# Fitting a minibinder around a helical phenylalanine

A phenylalanine sat on one of the target's helices, with a proline beside it and charged side chains nearby. That was our site, on biogenesis of lysosome-related organelles complex 1 subunit 5 from Solitalea.

The target sequence, possibly one domain of the protein: MNGTKQATDLHDEIAEWKNMVSLVRDELKGFNNSLQEVAKKSTSNDVKPFIEHFQNQFIRQNEVSDELFHDLKQVDKAVKLKAEGVEESEVDHLIENDQAALRDRTDSYQRIFNELKSEYNNFLTKHKN

The starting minibinder, 86 residues long: SSEEEEERAQALNERFNEFIAELLEYADSSEQVQLLMALHDAYQDGDYDEAERLYIETLEALGSIPEDVREEALADFRELLREARQ

Computed backbone of the complex, before any changes:
Amino acid sequence: MNGTKQATDLHDEIAEWKNMVSLVRDELKGFNNSLQEVAKKSTSNDVKPFIEHFQNQFIRQNEVSDELFHDLKQVDKAVKLKAEGVEESEVDHLIENDQAALRDRTDSYQRIFNELKSEYNNFLTKHKN
Amino acid sequence: SSEEEEERAQALNERFNEFIAELLEYADSSEQVQLLMALHDAYQDGDYDEAERLYIETLEALGSIPEDVREEALADFRELLREARQ
Repeated sequence: MNGTKQATDLHDEIAEWKNMVSLVRDELKGFNNSLQEVAKKSTSNDVKPFIEHFQNQFIRQNEVSDELFHDLKQVDKAVKLKAEGVEESEVDHLIENDQAALRDRTDSYQRIFNELKSEYNNFLTKHKN
Repeated sequence: SSEEEEERAQALNERFNEFIAELLEYADSSEQVQLLMALHDAYQDGDYDEAERLYIETLEALGSIPEDVREEALADFRELLREARQ
């Protein structure tokens, strides 16, 4: 009973984290599009170091997004098995260990993205016109 | 000539962007990137006193650069500013 309820609660939390990663991916697409528009301007040479900086940061953030989303899916598989009543020590161990690590990674992922977003929005506001 | 003045201005801008690119490789926080953007704005506006102040502040914020390397970097940047003022 408690293990199935705990797995159901974790499933809901993982769904929220997958949603957050999807929203970050969508925002990164928008950032890349607006950065391409800045790069097309005749004045782009003036800010070339910043354009390259943000291009590299967006690539890195997308890579981290893919890795995190993949790992969220793997733990969600274990959570689904637990909710269906599968009782295996490996499933329980995966849920307990990976839940704590995934929470830490998800929190760091969101914090790092919010910092990048703040940096980029400041840059974009100054140079979009 | 006007063409020679444009070429000089472009060369100075490229040298300035090299300073920015180098510091961006060491930047590891949003605050440090914001300092670099402010530095860029000051230089582009021709406010070379403010650009010098911001360059010093950025070198201090990066924290890991030995004092003798910071002194050499600052001397190089001051030479750029001297040429830009001409």

None of these binders was made or tested; every structure and binding effect was computed.

The phenylalanine was target Phe50. Against it lay binder Ile20 and Leu24 from helix 1, and Leu36, Met37 and His40 from helix 2. Around this greasy patch, binder Asn13, Asn17 and His40 made hydrogen bonds, and binder Asp41 paired with target Lys126. Each step mutated the best design so far, which I'll call the parent sequence.

## 1. Asn13Gln

In our computational screen, Asn13Gln was predicted to strengthen binding. On helix 1, the asparagine had hydrogen-bonded to target Asp46, whereas glutamine rested against that residue. Perhaps the longer amide fitted the gap more comfortably, though the contacts offered no clear explanation. The mutation was kept.

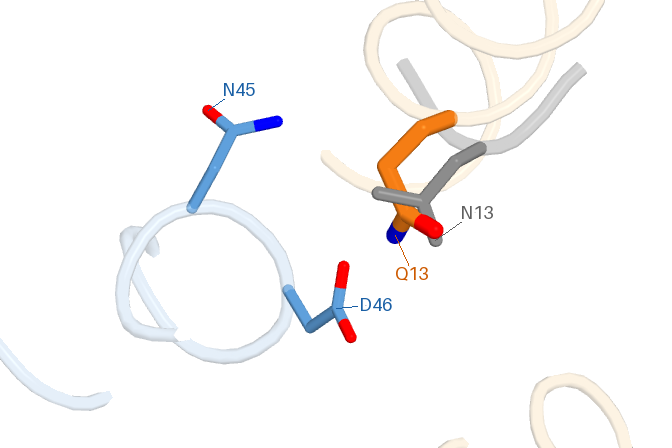
Asn13Gln near target Asn45 and Asp46, with the old side chain gray, the new one orange and target residues blue. Throughout, dashed lines are the polar contacts of just the one model drawn; the discussion ignores those that don't recur across predictions.

## 2. Gln13Arg, Ile20Leu, Ser30Tyr and Met37Tyr

For the variant with Gln13Arg, Ile20Leu, Ser30Tyr and Met37Tyr, predicted affinity declined sharply. In the parent sequence, binder Ile20 and Met37 had touched target Phe50, while Gln13 and Ser30 met target Asp46 and Glu119. The variant could not be placed reliably. Crowding was plausible, but no single mutation could be blamed, and all were dropped.

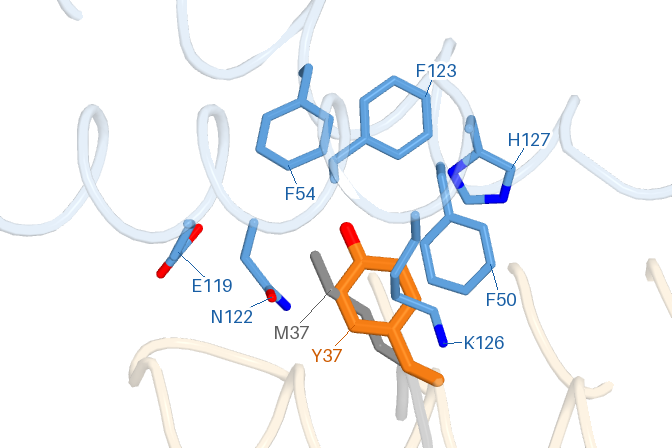
Met37Tyr among target residues including Phe50, Phe54 and Phe123.

## 3. Val33Phe and Asp41Glu

Once Val33Phe and Asp41Glu were made, binding was expected to be better. Both sat on helix 2. Valine had reached only target Glu119; phenylalanine also reached target Phe50 and Phe54, bringing aromatic rings together. Glutamate preserved the salt bridge to target Lys126, which binder Met37 now touched too.

There were costs: binder Ser30 let go of target Glu119, and binder Leu36 eased off Phe50. The new ring seemed the likelier source of the gain, but the mutations were not separated, and both entered the parent sequence.

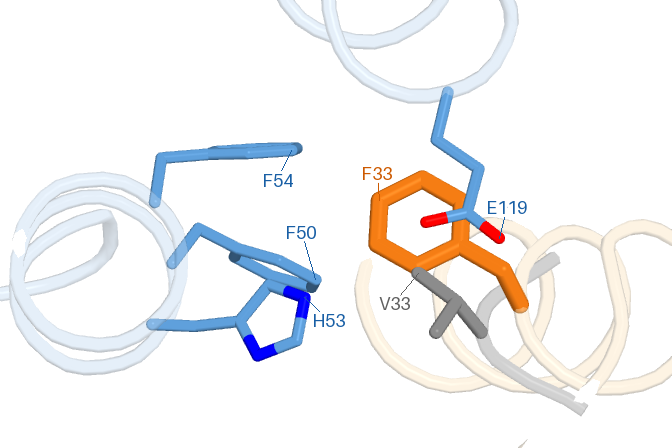
Val33Phe with target Phe50, His53, Phe54 and Glu119.

## 4. Gln13Asn and Phe33Leu

With Gln13Asn and Phe33Leu introduced, modelled affinity fell. Leucine still met target Phe50 and Glu119 but missed Phe54, and asparagine only grazed target Asn45 and Asp46. The salt bridge from binder Glu41 also disappeared. Shorter reach at either position may have mattered, and neither mutation was kept.

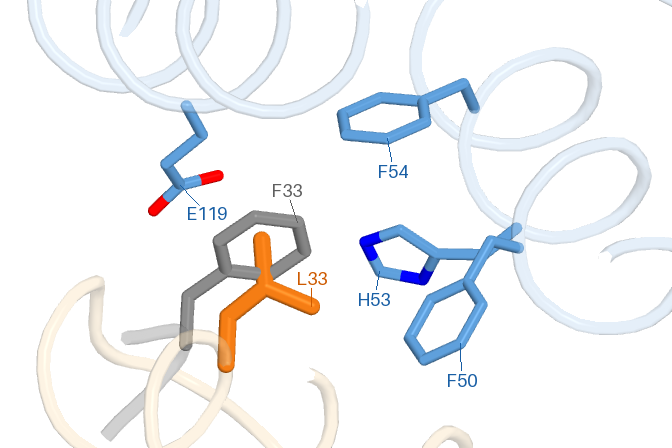
Phe33Leu with target Phe50, His53, Phe54 and Glu119.

## 5. Ala21Ser

For Ala21Ser, the predicted outcome was essentially no change in affinity. Either small side chain on helix 1 merely brushed target Pro49, so there was probably little to gain or lose. Binder His40 picked up a hydrogen bond to target Asp46 without evident benefit, and the parent sequence stood.

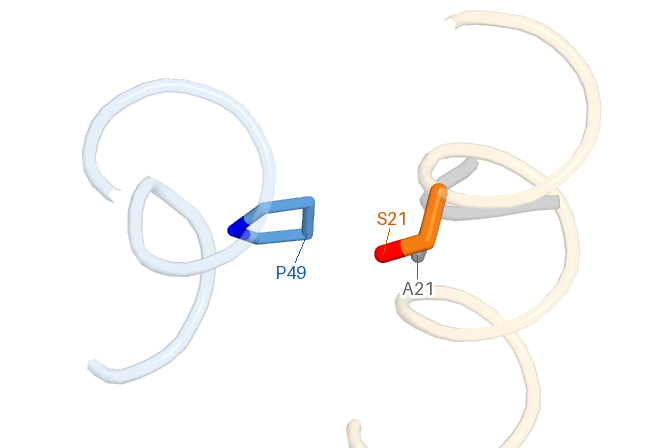
Ala21Ser beside target Pro49.

## 6. Glu25Ala and Phe33Val

In our screen, Glu25Ala with Phe33Val was predicted to weaken binding. Position 25, on helix 1, had no lasting contact with the target either way. Valine gave up target Phe50 and Phe54, keeping only Glu119. That again suggested the ring mattered, although an indirect effect of Glu25Ala remained possible. Both were discarded.

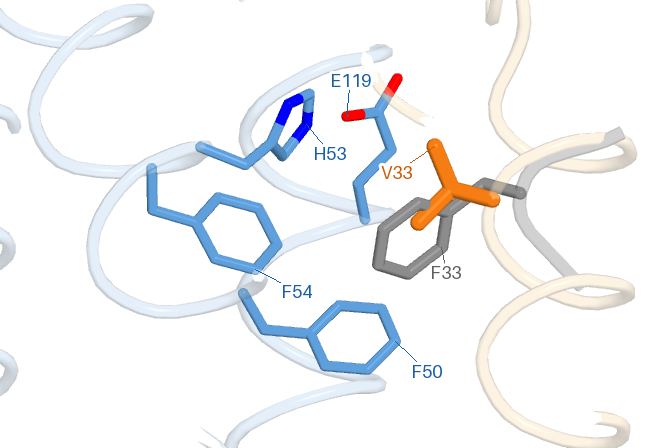
Phe33Val with target Phe50, His53, Phe54 and Glu119.

## 7. Leu24Phe

For the Leu24Phe variant, computed affinity held about steady. Leucine had spanned target Pro49, Phe50 and His53; phenylalanine kept the latter two and lost the proline. This spot on helix 1 apparently tolerated a larger hydrophobic group without rewarding it, and leucine stayed.

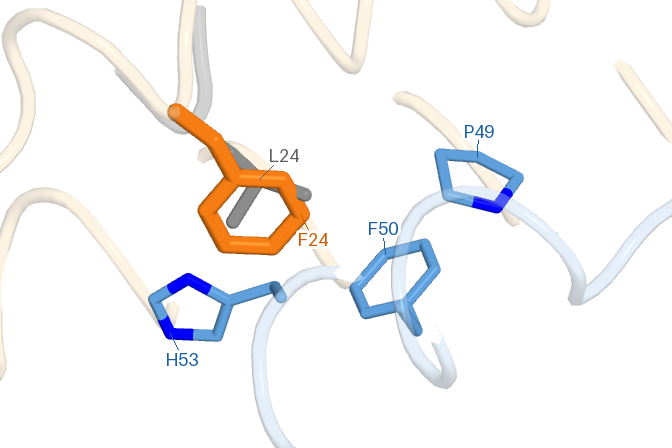
Leu24Phe against target Pro49, Phe50 and His53.

## 8. Ser30Asp

When Ser30Asp was made, binding was expected to be much poorer. In the parent sequence, this helix 2 serine hydrogen-bonded to target Glu115 through both backbone and side chain. Aspartate kept the backbone bond but brought a negative charge close to target Glu115 and Glu119. Repulsion was the natural reading, and serine remained.

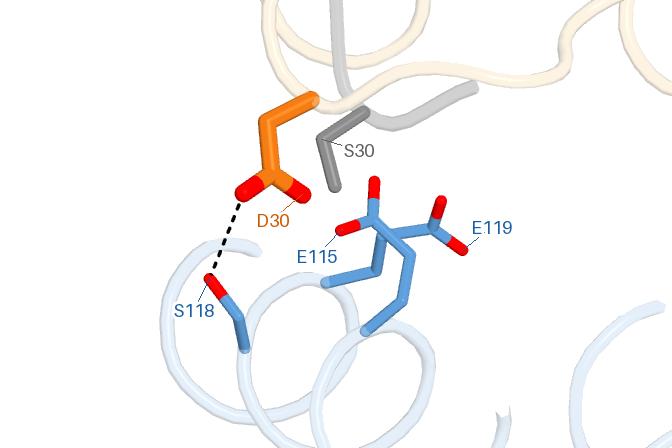
Ser30Asp near target Glu115, Ser118 and Glu119.

## 9. Asn17Gln and Phe33Ser

With Asn17Gln and Phe33Ser introduced, predicted affinity fell steeply. Binder Asn17, on helix 1, had bonded to the backbone of target Asn45 and leaned on Pro49. A longer amide might have spoiled that geometry, while small, polar serine could hardly replace a ring against target Phe50 and Phe54. No trustworthy complex emerged to settle the matter, and the pair was dropped.

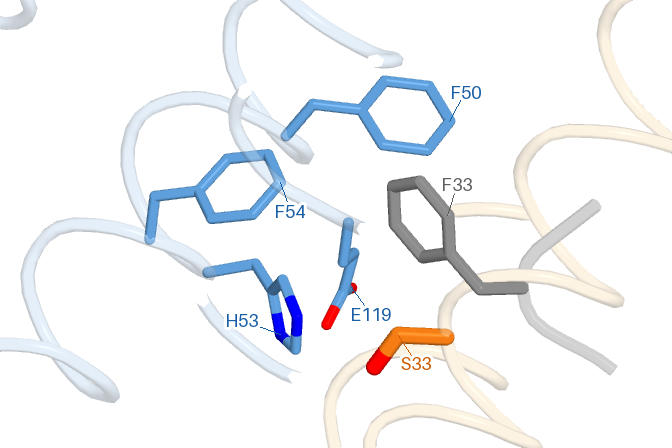
Phe33Ser with target Phe50, His53, Phe54 and Glu119.

## 10. Met37Tyr and Gln44Tyr

For Met37Tyr with Gln44Tyr, the predicted outcome was a large loss of affinity. Both helix 2 positions kept their target partners: Phe50, Phe123 and Lys126 for position 37, and Asp46 for position 44. But look at the neighbors: binder Gln13 lost target Asp46, and binder Glu41 lost its salt bridge. The bulky rings may have displaced them. Neither tyrosine was retained.

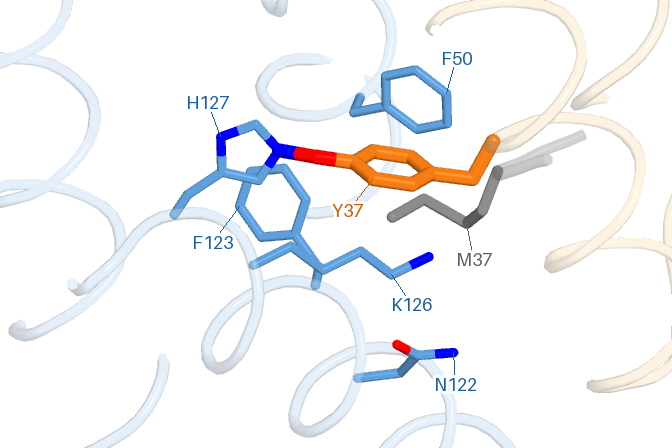
Met37Tyr among target residues including Phe50, Phe123 and Lys126.

## 11. Asn17Phe, Ala21Val, Leu24Glu and Phe33Met

Our screen predicted that Asn17Phe, Ala21Val, Leu24Glu and Phe33Met together would greatly weaken binding. The modelled arrangement was too uncertain to read. Chemically, the set removed the amide that bonded to target Asn45, put a charge where leucine had covered target Pro49 and Phe50, and took away the ring beside target Phe54. Any of these could have hurt, and the parent sequence was unchanged.

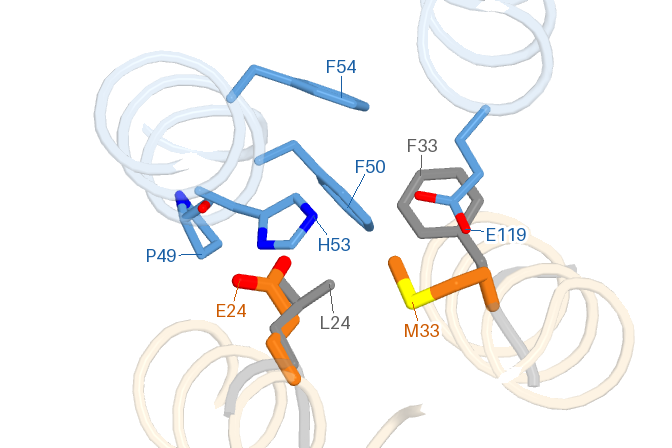
Phe33Met and Leu24Glu laid onto the earlier design's pose, with target Pro49, Phe50, His53, Phe54 and Glu119.

## 12. Ser2Thr, Ala21Ser, Gln34Asn and Leu36Ile

For the variant with Ser2Thr, Ala21Ser, Gln34Asn and Leu36Ile, predicted affinity improved. On helix 2, glancing contacts became firmer: Asn34 hydrogen-bonded to target Asn122, and Ile36 settled against target Phe50. On helix 1, position 2 still had no stable partner, and position 21 still skimmed target Pro49.

The shorter amide and the differently branched hydrophobic side chain plausibly fitted better, though neither was tried alone. All four mutations joined the parent sequence.

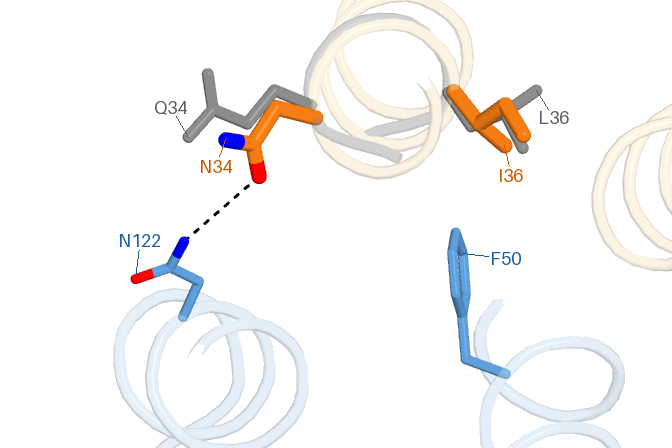
Leu36Ile and Gln34Asn with target Phe50 and Asn122.

## 13. Met37Ile and Leu59Asn

Once Met37Ile and Leu59Asn were made, binding was expected to be poorer. Isoleucine kept target Phe50, Phe123 and Lys126 but lacked methionine's reach to Asn122. Position 59, on helix 3, had no persistent target contact, though a polar residue there might have unsettled the binder's fold. Both were set aside.

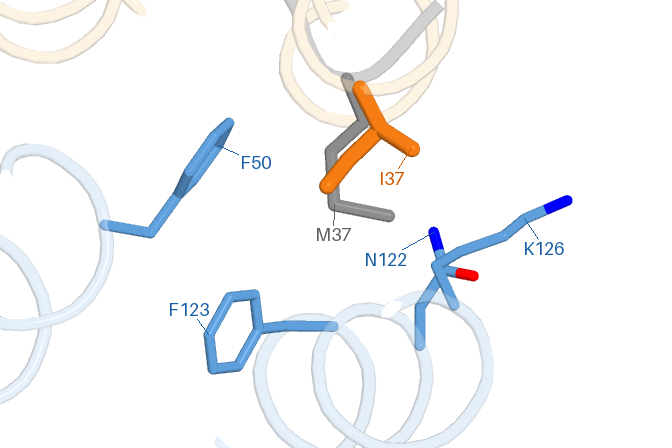
Met37Ile with target Phe50, Asn122, Phe123 and Lys126.

## 14. Leu24Pro

With Leu24Pro introduced, computed affinity fell sharply, and no dependable binding position was found. Proline lacks the backbone hydrogen that a helix needs, so it probably distorted helix 1 while also removing leucine's contacts with target Pro49, Phe50 and His53. Leucine was retained.

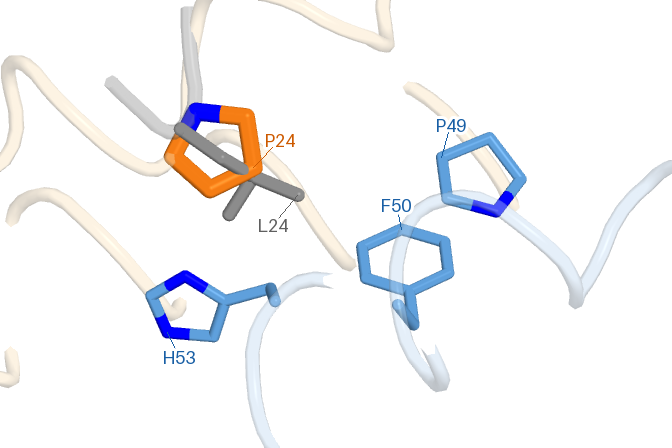
Leu24Pro with target Pro49, Phe50 and His53.

## 15. Asn17Lys and Met37Phe

For Asn17Lys with Met37Phe, the predicted outcome was a large loss of affinity. Here the whole binder moved. Its Lys17 paired with target Glu67, and its Phe37 lay against target Lys29, Asn32, Phe58 and Ile59. These new contacts more likely signalled a poor fit at the original site than a useful alternative. The pair was rejected.

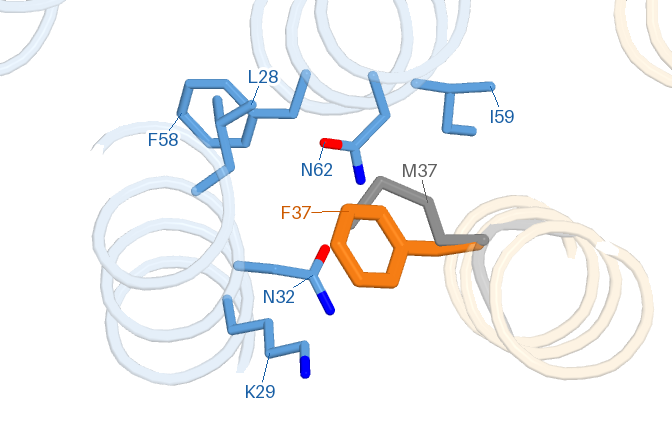
Met37Phe with the old binder laid onto the new pose, near target residues including Lys29, Asn32, Phe58 and Ile59.

## 16. Glu6Arg

In our screen, Glu6Arg was predicted to leave binding about unchanged. Neither side chain, early in helix 1, engaged the target consistently, which presumably explained why reversing the charge mattered so little. Glutamate stayed.

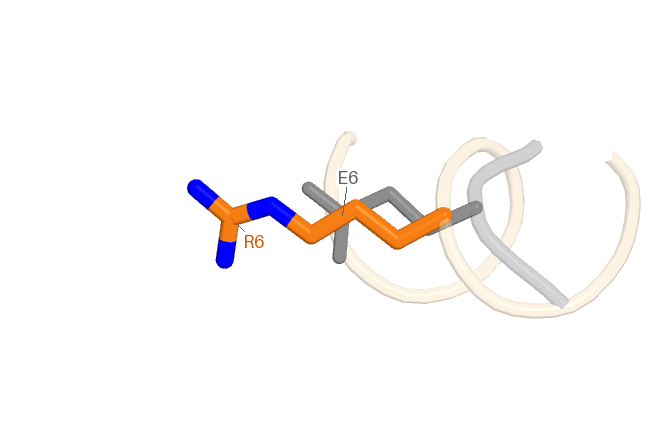
Glu6Arg, with no target residue close enough to be drawn.

## What this target wanted

The best design was the one from step 12, carrying Ser2Thr, Asn13Gln, Ala21Ser, Val33Phe, Gln34Asn, Leu36Ile and Asp41Glu. It was predicted to bind far better than the start, with a confidently modelled interface.

Its sequence: STEEEEERAQALQERFNEFISELLEYADSSEQFNLIMALHEAYQDGDYDEAERLYIETLEALGSIPEDVREEALADFRELLREARQ

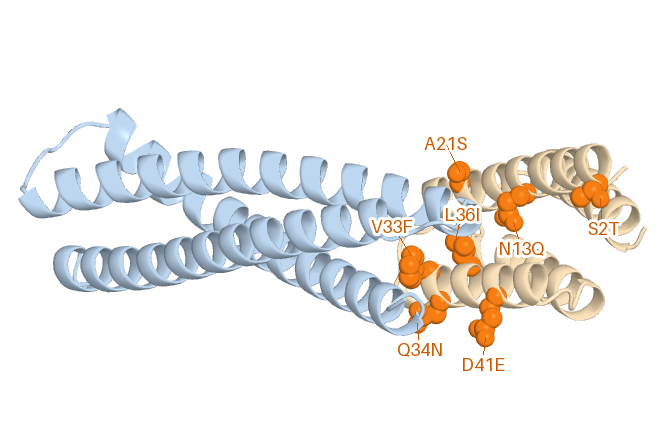
The final complex, with the target pale blue, the binder pale orange and side chains that differ from the start as orange spheres.

So what did the predictions favor? At the center was a hydrophobic cover for target Pro49, Phe50, Phe54 and Phe123, built from binder Ile20, Leu24, Phe33, Ile36, Met37 and the ring of His40. The better designs had an aromatic ring at position 33 and flexible methionine at 37, although neither position was varied alone. Position 24 accepted leucine or phenylalanine.

Around that center, they favored polar partners: binder Gln13, His40 and Gln44 at target Asp46, Asn17 at the backbone of target Asn45, Asn34 at target Asn122, an acid at position 41 for target Lys126, and neutral Ser30 beside the target's glutamates.

They argued most directly against a negative charge at binder position 30 and proline at 24. Less certainly, because those mutations came in groups, they disfavored replacing Asn17, putting a charge at 24, shrinking Phe33, or placing an aromatic ring at 37.